The target was the catabolite repression HPr protein from Eubacteriales: MTTRTLSLQLEEDFTTHTAALFVSHANVFQSTIRIIAGERSINAKSLLGVVSLGFRQGQQVQVAADGPDEAEAVNALSQFFQSSASA

The starting design was a 63-residue minibinder with three helices: DLSEAEVDRRHDADISGMSIPQLESLLSLMTAMVRDNPGRARIRKERRTVRAKLMAKKAAAGQ

Modelled complex:
């Protein structure tokens, strides 16, 4: 299992469209992937889970992946949350 | 561990606060995701949940 804690670096609020892209990226990996935000833990491959969690700029989340491609999954999803960090 | 039915119930509660326009936008995105991911049963199941919630809210609002 690979876990990484990060602060969301988004230029704007996480929209339902952005949530759909996130879930699509998560679904290419074989690993089980969970997003933990505060007291909530959701399946990264569940659009309803991601939408209901509601990612906000500067929010701290933990990405946890467990499977044969867990390192790649954590890296890809972390980059998704960090897409505007270089700006 | 939560069963599939318990997970579905939690998702239904989570989206119950969404407005009709929000649910319609979500449903449109899920339809596109189903088209792009035809082998993913979870997305189809979640779309059915959203569709049912939307229909229930429309009925309650008289739309």
């Amino acid at each position: 299992m690979t876990t990484r804690t990060l602060s969301l670096q988004l230029e704007e609020d996480f929209t339902t469209h952005t949530a759909a892209l996130f879930v699509s990226h998560a679904n290419v990996f074989q690993s089980t992937i969970r997003i933990i935000a505060g007291e909530r833990s959701i399946n990264a491959k569940s659009l309803l889970g991601v939408v209901s969690l509601g990612f906000r700029q500067g929010q701290q989340v933990q990405v946890a992946a467990d499977g044969p491609d867990e390192a790649e999954a954590v890296n890809a999803l972390s980059q998704f949350f960090q897409s505007s960090a270089s700006a | 561990d939560l069963s599939e039915a318990e997970v579905d119930r939690r998702h239904d509660a989570d989206i119950s606060g969404m407005s009709i326009p929000q649910l319609e936008s979500l449903l449109s995105l899920m339809t596109a995701m189903v088209r792009d991911n035809p082998g993913r049963a979870r997305i189809r199941k979640e779309r059915r949940t959203v569709r049912a919630k939307l229909m229930a809210k429309k009925a309650a609002a008289g739309q």

The site on the target was mostly helical, with Thr16, His17, Ala20, Val23, Ser24 and Asn27 along one stretch and Leu47, Leu48, Gly49, Val51 and Ser52 along another. Loops contributed Phe29, Lys45 and Ser46, and strand residues included Arg40 and Asn43.

All structures and outcomes here came from computed predictions, with no affinities measured. Each variant was made from, and compared with, the best design up to that point, called the reference.

## Variant 1: positions 11, 25 and 42

The binder received His11 to Phe, Ser25 to Glu and Arg42 to Gln, one replacement in each helix. His11 had rested against the target's Leu48 and Arg42 against its Ser46, while Ser25 had no consistent partner.

By the model, this variant was less likely to bind than the starting design. It could not be placed reliably on the target, so the contacts did not reveal which replacement was responsible.

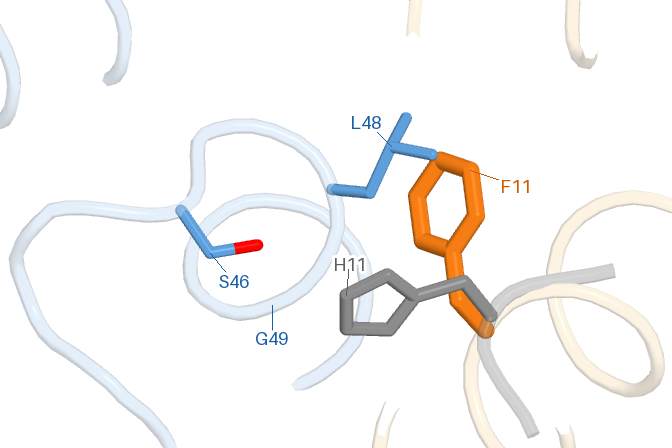
His11 to Phe is overlaid on the reference pose, with the old side chain gray, the new one orange, and target Ser46, Leu48 and Gly49 blue. Throughout, dashed lines are the polar contacts of just the one model drawn; some don't hold up in repeat predictions, and the text doesn't count them.

## Variant 2: positions 14, 25 and 33

Asp14 to Leu, Ser25 to Glu and Met33 to Leu came together. Asp14, in binder helix 1, had formed a salt bridge with target Arg40 and a hydrogen bond with Ser52. In helix 2, Met33 had lain against target Ala20 and Val23, and Ser25 had made no lasting contact.

The model rated this variant far more likely to bind, and it became the reference. Leu14 packed against target Leu48, Val51 and Ser52, Leu33 met target Ser24 and Leu47, and Glu25 remained unengaged. The binder's own Arg40 also gained a hydrogen bond to the backbone of target Phe29. Covering more hydrophobic surface probably outweighed the lost salt bridge, though no single replacement could be credited.

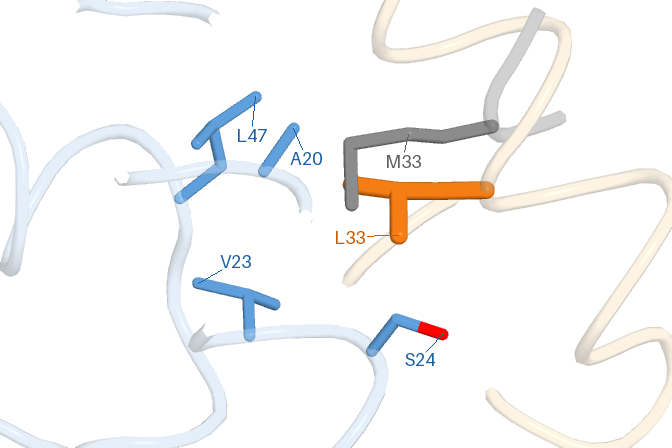
Met33 to Leu is shown with target Ala20, Val23, Ser24 and Leu47.

## Variant 3: positions 26 and 46

Leu26 to Arg in helix 2 was paired with Glu46 to Met in helix 3. Leu26 had touched target Leu47. Glu46 had sat against target Ser46 and Leu48, hydrogen bonding to Ser46 and to the backbone of Leu47 and Leu48.

Binding became far less likely in the model, and no dependable complex emerged. Putting a charge beside a leucine and removing hydrogen bond acceptors were both plausible causes.

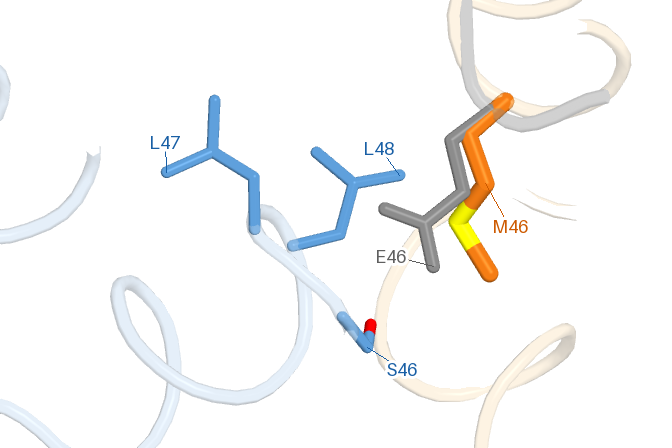
Glu46 to Met is overlaid on the reference pose beside target Ser46, Leu47 and Leu48.

## Variant 4: position 11

His11 to Leu was tested alone. In the reference, this helix 1 histidine lay against target Leu48 and Gly49 and hydrogen bonded to the Gly49 backbone.

The variant was far less likely to bind, by the model, and its placement was uncertain. Leucine offered hydrophobic surface but neither a flat ring nor polar side-chain atoms, which suggested that this spot needed more than a greasy neighbour for Leu48.

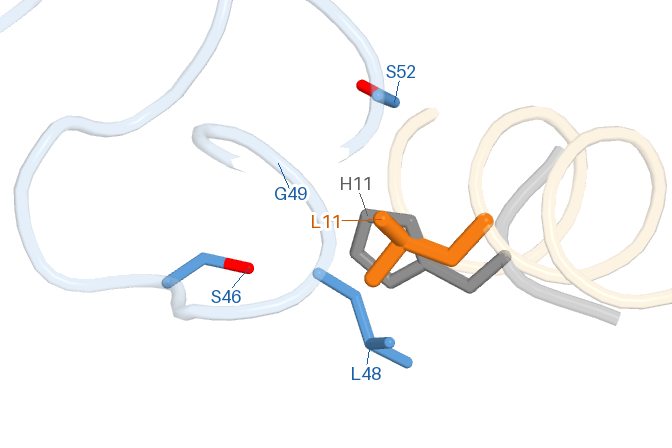
His11 to Leu appears with target Ser46, Leu48, Gly49 and Ser52.

## Variant 5: position 1

Asp1 to Tyr changed the binder's N-terminal residue, which had made a salt bridge with target Arg34.

The model judged the result less likely to bind. Tyr1 only grazed target Arg34 and Ser41, so the likely problem was a bulky ring that found little to pack against in exchange for the charge pair.

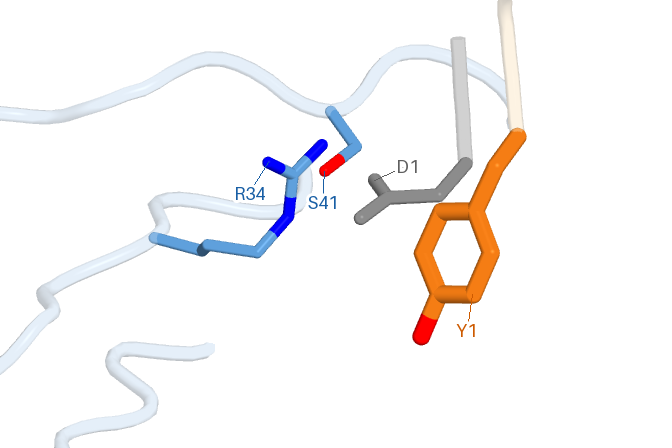
Asp1 to Tyr is drawn near target Arg34 and Ser41.

## Variant 6: positions 1, 15 and 46

This variant combined Asp1 to Gln, Ile15 to Phe and Glu46 to Met. Asp1 had paired with target Arg34, Ile15 in helix 1 had brushed target Leu48, and Glu46 had hydrogen bonded to the target's Ser46 to Leu48 segment.

It came out far less likely to bind, with no trustworthy arrangement in the model. Glu46 to Met, shared with variant 3, was a natural suspect, but other replacements accompanied it both times.

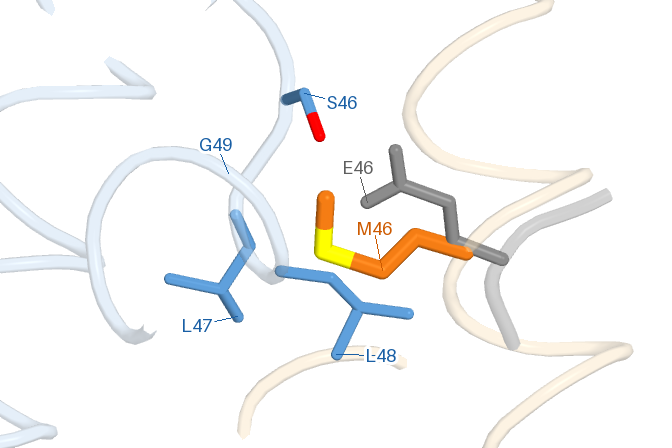
Glu46 to Met is superimposed on the reference pose with target Ser46, Leu47, Leu48 and Gly49.

## Variant 7: position 46

Glu46 to Leu was the only replacement, at the residue that had bonded to target Ser46 and the adjoining backbone.

By the model, this alone made the binder far less likely to bind, and its position on the target was unresolved. Backbone NH groups at the start of a helix, where target Leu47 and Leu48 sat, typically lack partners within that helix. The glutamate probably capped them, which leucine could not do.

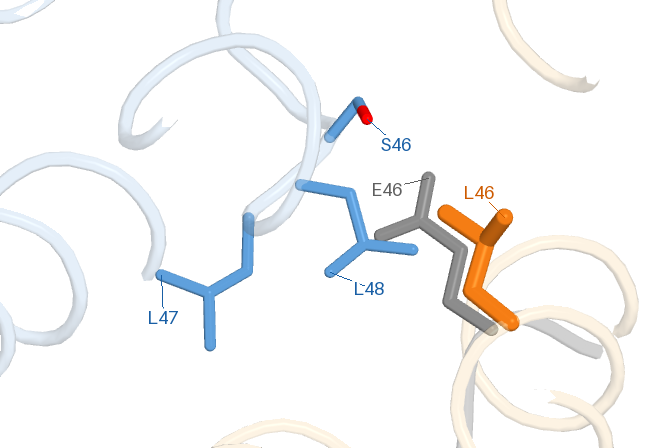
Glu46 to Leu is laid over the reference pose next to target Ser46, Leu47 and Leu48.

## Variant 8: positions 42 and 46

Arg42 to Ser and Glu46 to Tyr altered successive turns of binder helix 3. Both original residues had contacted target Ser46, and Glu46 had also reached Leu47 and Leu48.

The model found this pair far less likely to bind and gave no reliable complex. Tyrosine's hydroxyl, carried on a large neutral ring, was presumably a poor substitute for a carboxylate. The effect of Ser42 could not be separated.

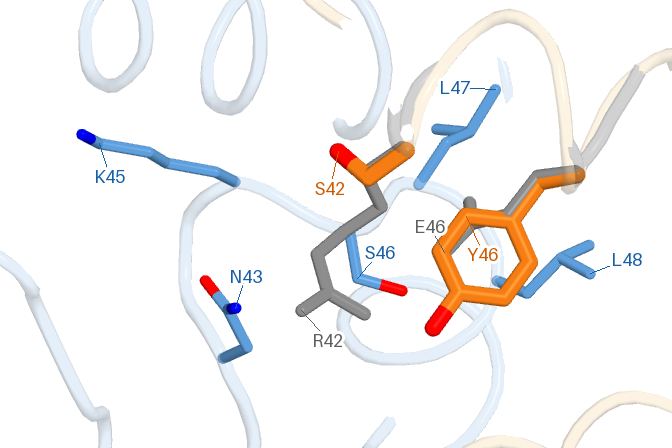
Glu46 to Tyr and Arg42 to Ser are overlaid on the reference pose with target Asn43, Lys45, Ser46, Leu47 and Leu48.

## Variant 9: position 11

His11 to Trp enlarged the binder ring that had sat against target Leu48 and Gly49.

Predicted binding was far less likely, and no convincing placement was found. Tryptophan retained aromaticity and an NH donor, so those properties alone seemed insufficient. Together with the leucine result, this suggested that histidine's compact shape and polarity both mattered.

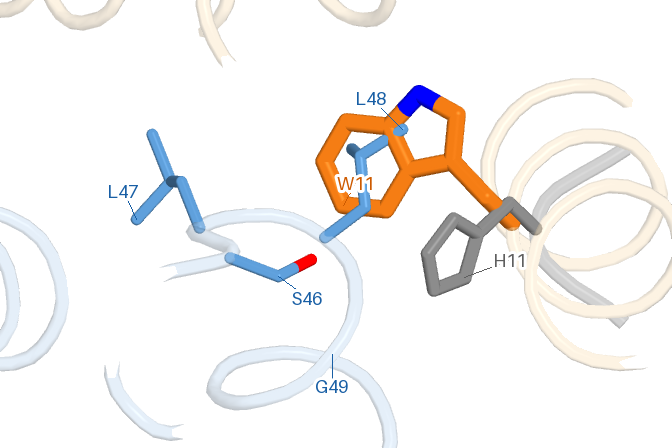
His11 to Trp is superimposed on the reference pose near target Ser46, Leu47, Leu48 and Gly49.

## Variant 10: position 7

Val7 to Glu put an acid on binder helix 1, where valine had had no regular contact with the target.

The variant was about as likely to bind as the reference, by the model, and was not carried forward. Glu7 did form a salt bridge with target Arg34. Such peripheral pairs often gain little over interacting with water, which may have applied here.

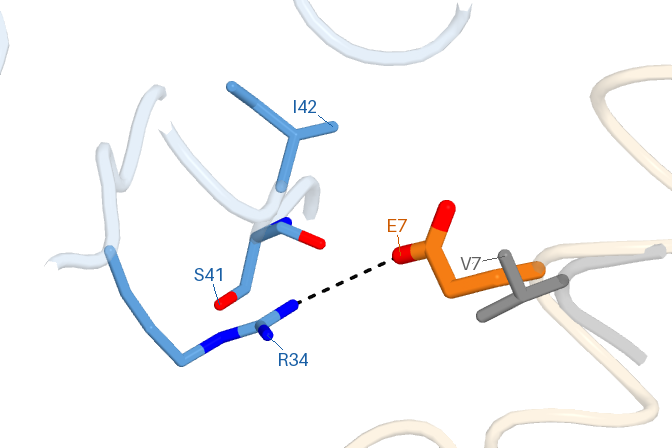
Val7 to Glu is shown with target Arg34, Ser41 and Ile42.

## Variant 11: positions 42 and 43

Arg42 to Gln and Ile43 to Leu changed neighbours in binder helix 3. Arg42 had leaned on target Ser46, while Ile43 had only skimmed target Asn27 and Lys45.

The model rated this variant more likely to bind, and both replacements entered the reference. Gln42 lightly touched target Asn43 and Ser46, and Leu43 made glancing contacts with target Val23, Asn27, Lys45 and Leu47. Less positive charge near Lys45 or a better-fitting leucine might have helped, but such faint contacts did not settle it.

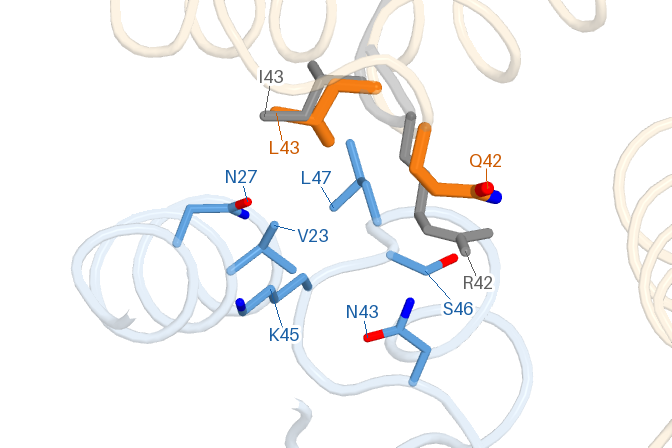
Arg42 to Gln and Ile43 to Leu appear with target Val23, Asn27, Asn43, Lys45, Ser46 and Leu47.

## Variant 12: positions 10, 26 and 43

The replacements were Arg10 to Lys, Leu26 to Lys and Leu43 to Gly. Arg10 in helix 1 had been close to the similarly charged target Arg40. Leu26 had packed against target Leu47, which was also among Leu43's light contacts.

This combination was far less likely to bind in the model and lacked a credible bound structure. As in variant 3, a charge at position 26 may have suited Leu47 poorly, although glycine could also have destabilized helix 3.

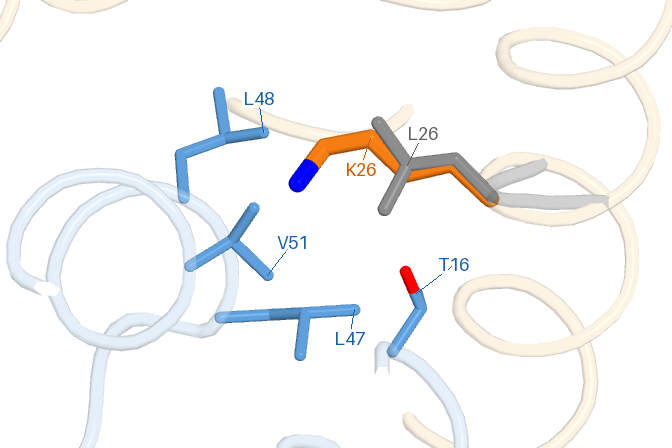
Leu26 to Lys is overlaid on the reference pose among target Thr16, Leu47, Leu48 and Val51.

## Variant 13: position 30

Met30 to Val shortened a helix 2 side chain that had reached target Leu47 and Leu48.

By the model, the variant was more likely to bind, so it became the reference. Val30 kept only the Leu47 contact, so added contact did not explain the gain. The smaller, less flexible residue may have let its neighbours settle more comfortably.

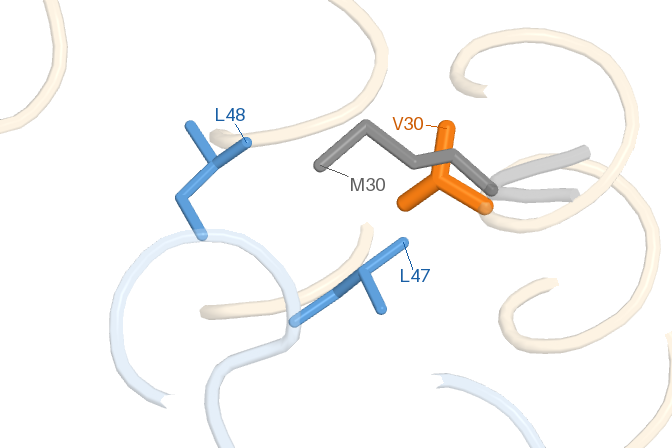
Met30 to Val is drawn beside target Leu47 and Leu48.

## Variant 14: positions 11, 29 and 33

His11 to Trp was combined with Leu29 to Gln and Leu33 to Phe. His11 had contacted target Leu48 and Gly49. From helix 2, Leu29 had covered target Thr16 and Ala20, and Leu33 had nestled among target Ala20, Val23, Ser24 and Leu47.

The model considered binding far less likely and could not seat the variant with confidence. Trp11 had been damaging alone and might have sufficed here, leaving the other replacements hard to judge.

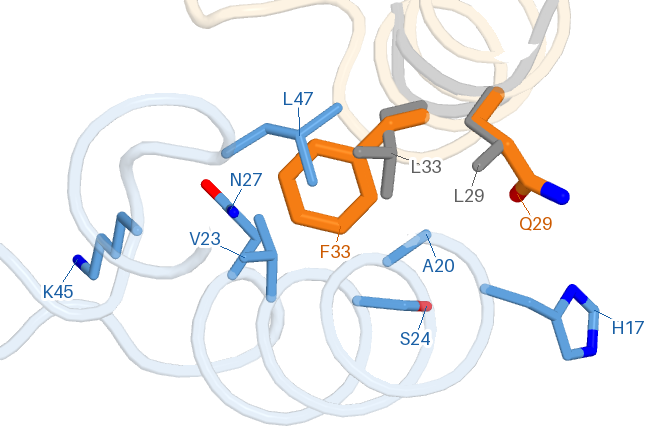
Leu33 to Phe and Leu29 to Gln are laid over the reference pose with target residues including His17, Ala20, Val23, Ser24 and Leu47.

## Variant 15: position 1

Asp1 to Ser removed the acidic side chain at the binder's N-terminus, which by then only brushed target Arg34.

This variant was more likely to bind, by the model, and was kept as the reference. Ser1 had no persistent target contact, while binder Glu25 gained packing against target His17. The contacts gave no direct explanation, though comparison with tyrosine suggested that a small polar residue suited this terminus.

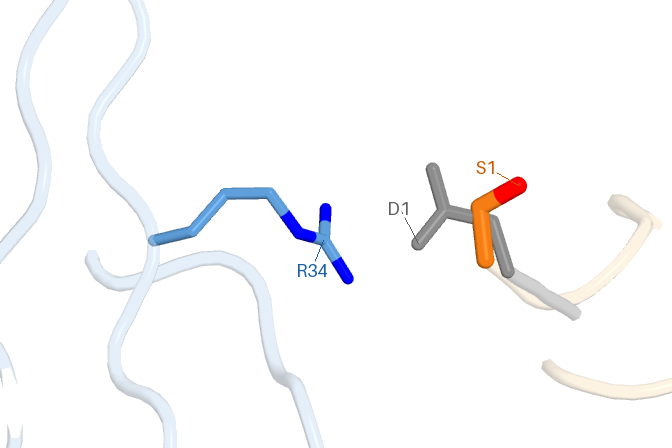
Asp1 to Ser is shown with target Arg34.

## Variant 16: positions 10, 29 and 52

Arg10 to Pro, Leu29 to Phe and Ala52 to Lys were made together. Arg10 had sat near target Arg40, Leu29 had lain across target Thr16, His17 and Ala20, and Ala52 in helix 3 had no stable target partner.

The model rated the variant far less likely to bind. Neither Pro10 nor Lys52 engaged the target steadily, and Phe29 kept leucine's partners, but binder Glu25 lost its hydrogen bond and packing with target His17. Proline may have distorted helix 1, or the larger ring may have displaced Glu25.

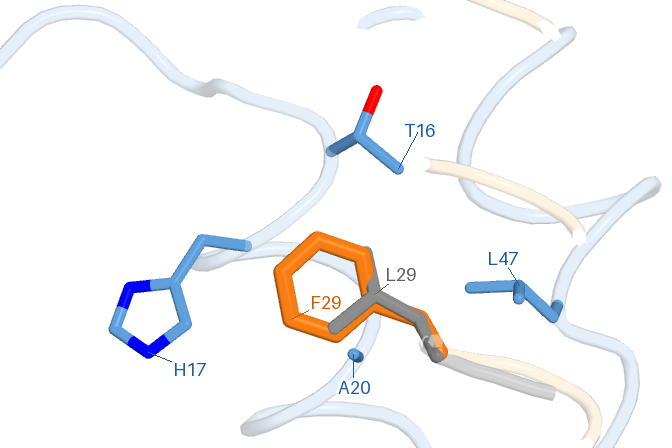
Leu29 to Phe appears with target Thr16, His17, Ala20 and Leu47.

## The resulting design and the target's preferences

Variant 15 ranked best overall and was far more likely to bind than the start, by the model, with a confidently predicted interface. It carried Asp1 to Ser, Asp14 to Leu, Ser25 to Glu, Met30 to Val, Met33 to Leu, Arg42 to Gln and Ile43 to Leu.

Its sequence was: SLSEAEVDRRHDALISGMSIPQLEELLSLVTALVRDNPGRAQLRKERRTVRAKLMAKKAAAGQ

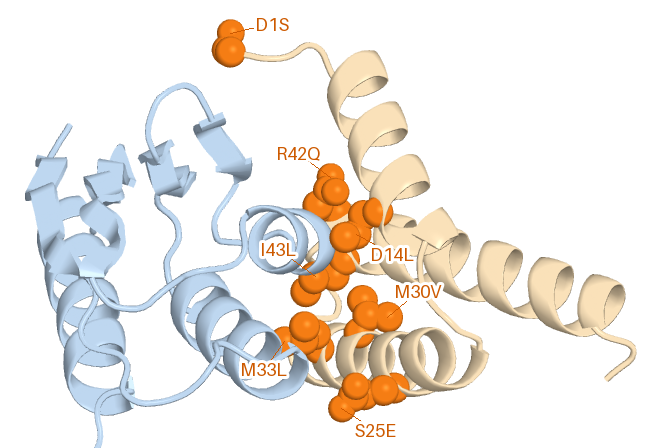
The whole final complex shows the target in pale blue, the binder in pale orange, and side chains that differ from the start as orange spheres.

The predictions favored aliphatic binder side chains around target Leu47 and Leu48, supplied by Leu14, Leu26, Val30 and Val50, with Leu29 and Leu33 extending over the target helix around Ala20. Most clearly, they favored keeping the binder's Glu46 carboxylate at target Ser46 and the adjoining backbone, and its compact His11 beside target Leu48. Binder Glu25 added a hydrogen bond to target His17, and binder Arg40 bonded to target Asn27 and Phe29, though neither was tested alone.

The predictions argued against a hydrophobic residue at binder position 46, leucine or tryptophan at 11, and tyrosine at 1. Positive charge at 26 and proline or glycine within the helices also looked risky, but only on evidence from combined replacements. An extra salt bridge to target Arg34 brought no predicted advantage, and the favored pattern was well-fitted hydrophobic packing with Glu46 and His11 left in place.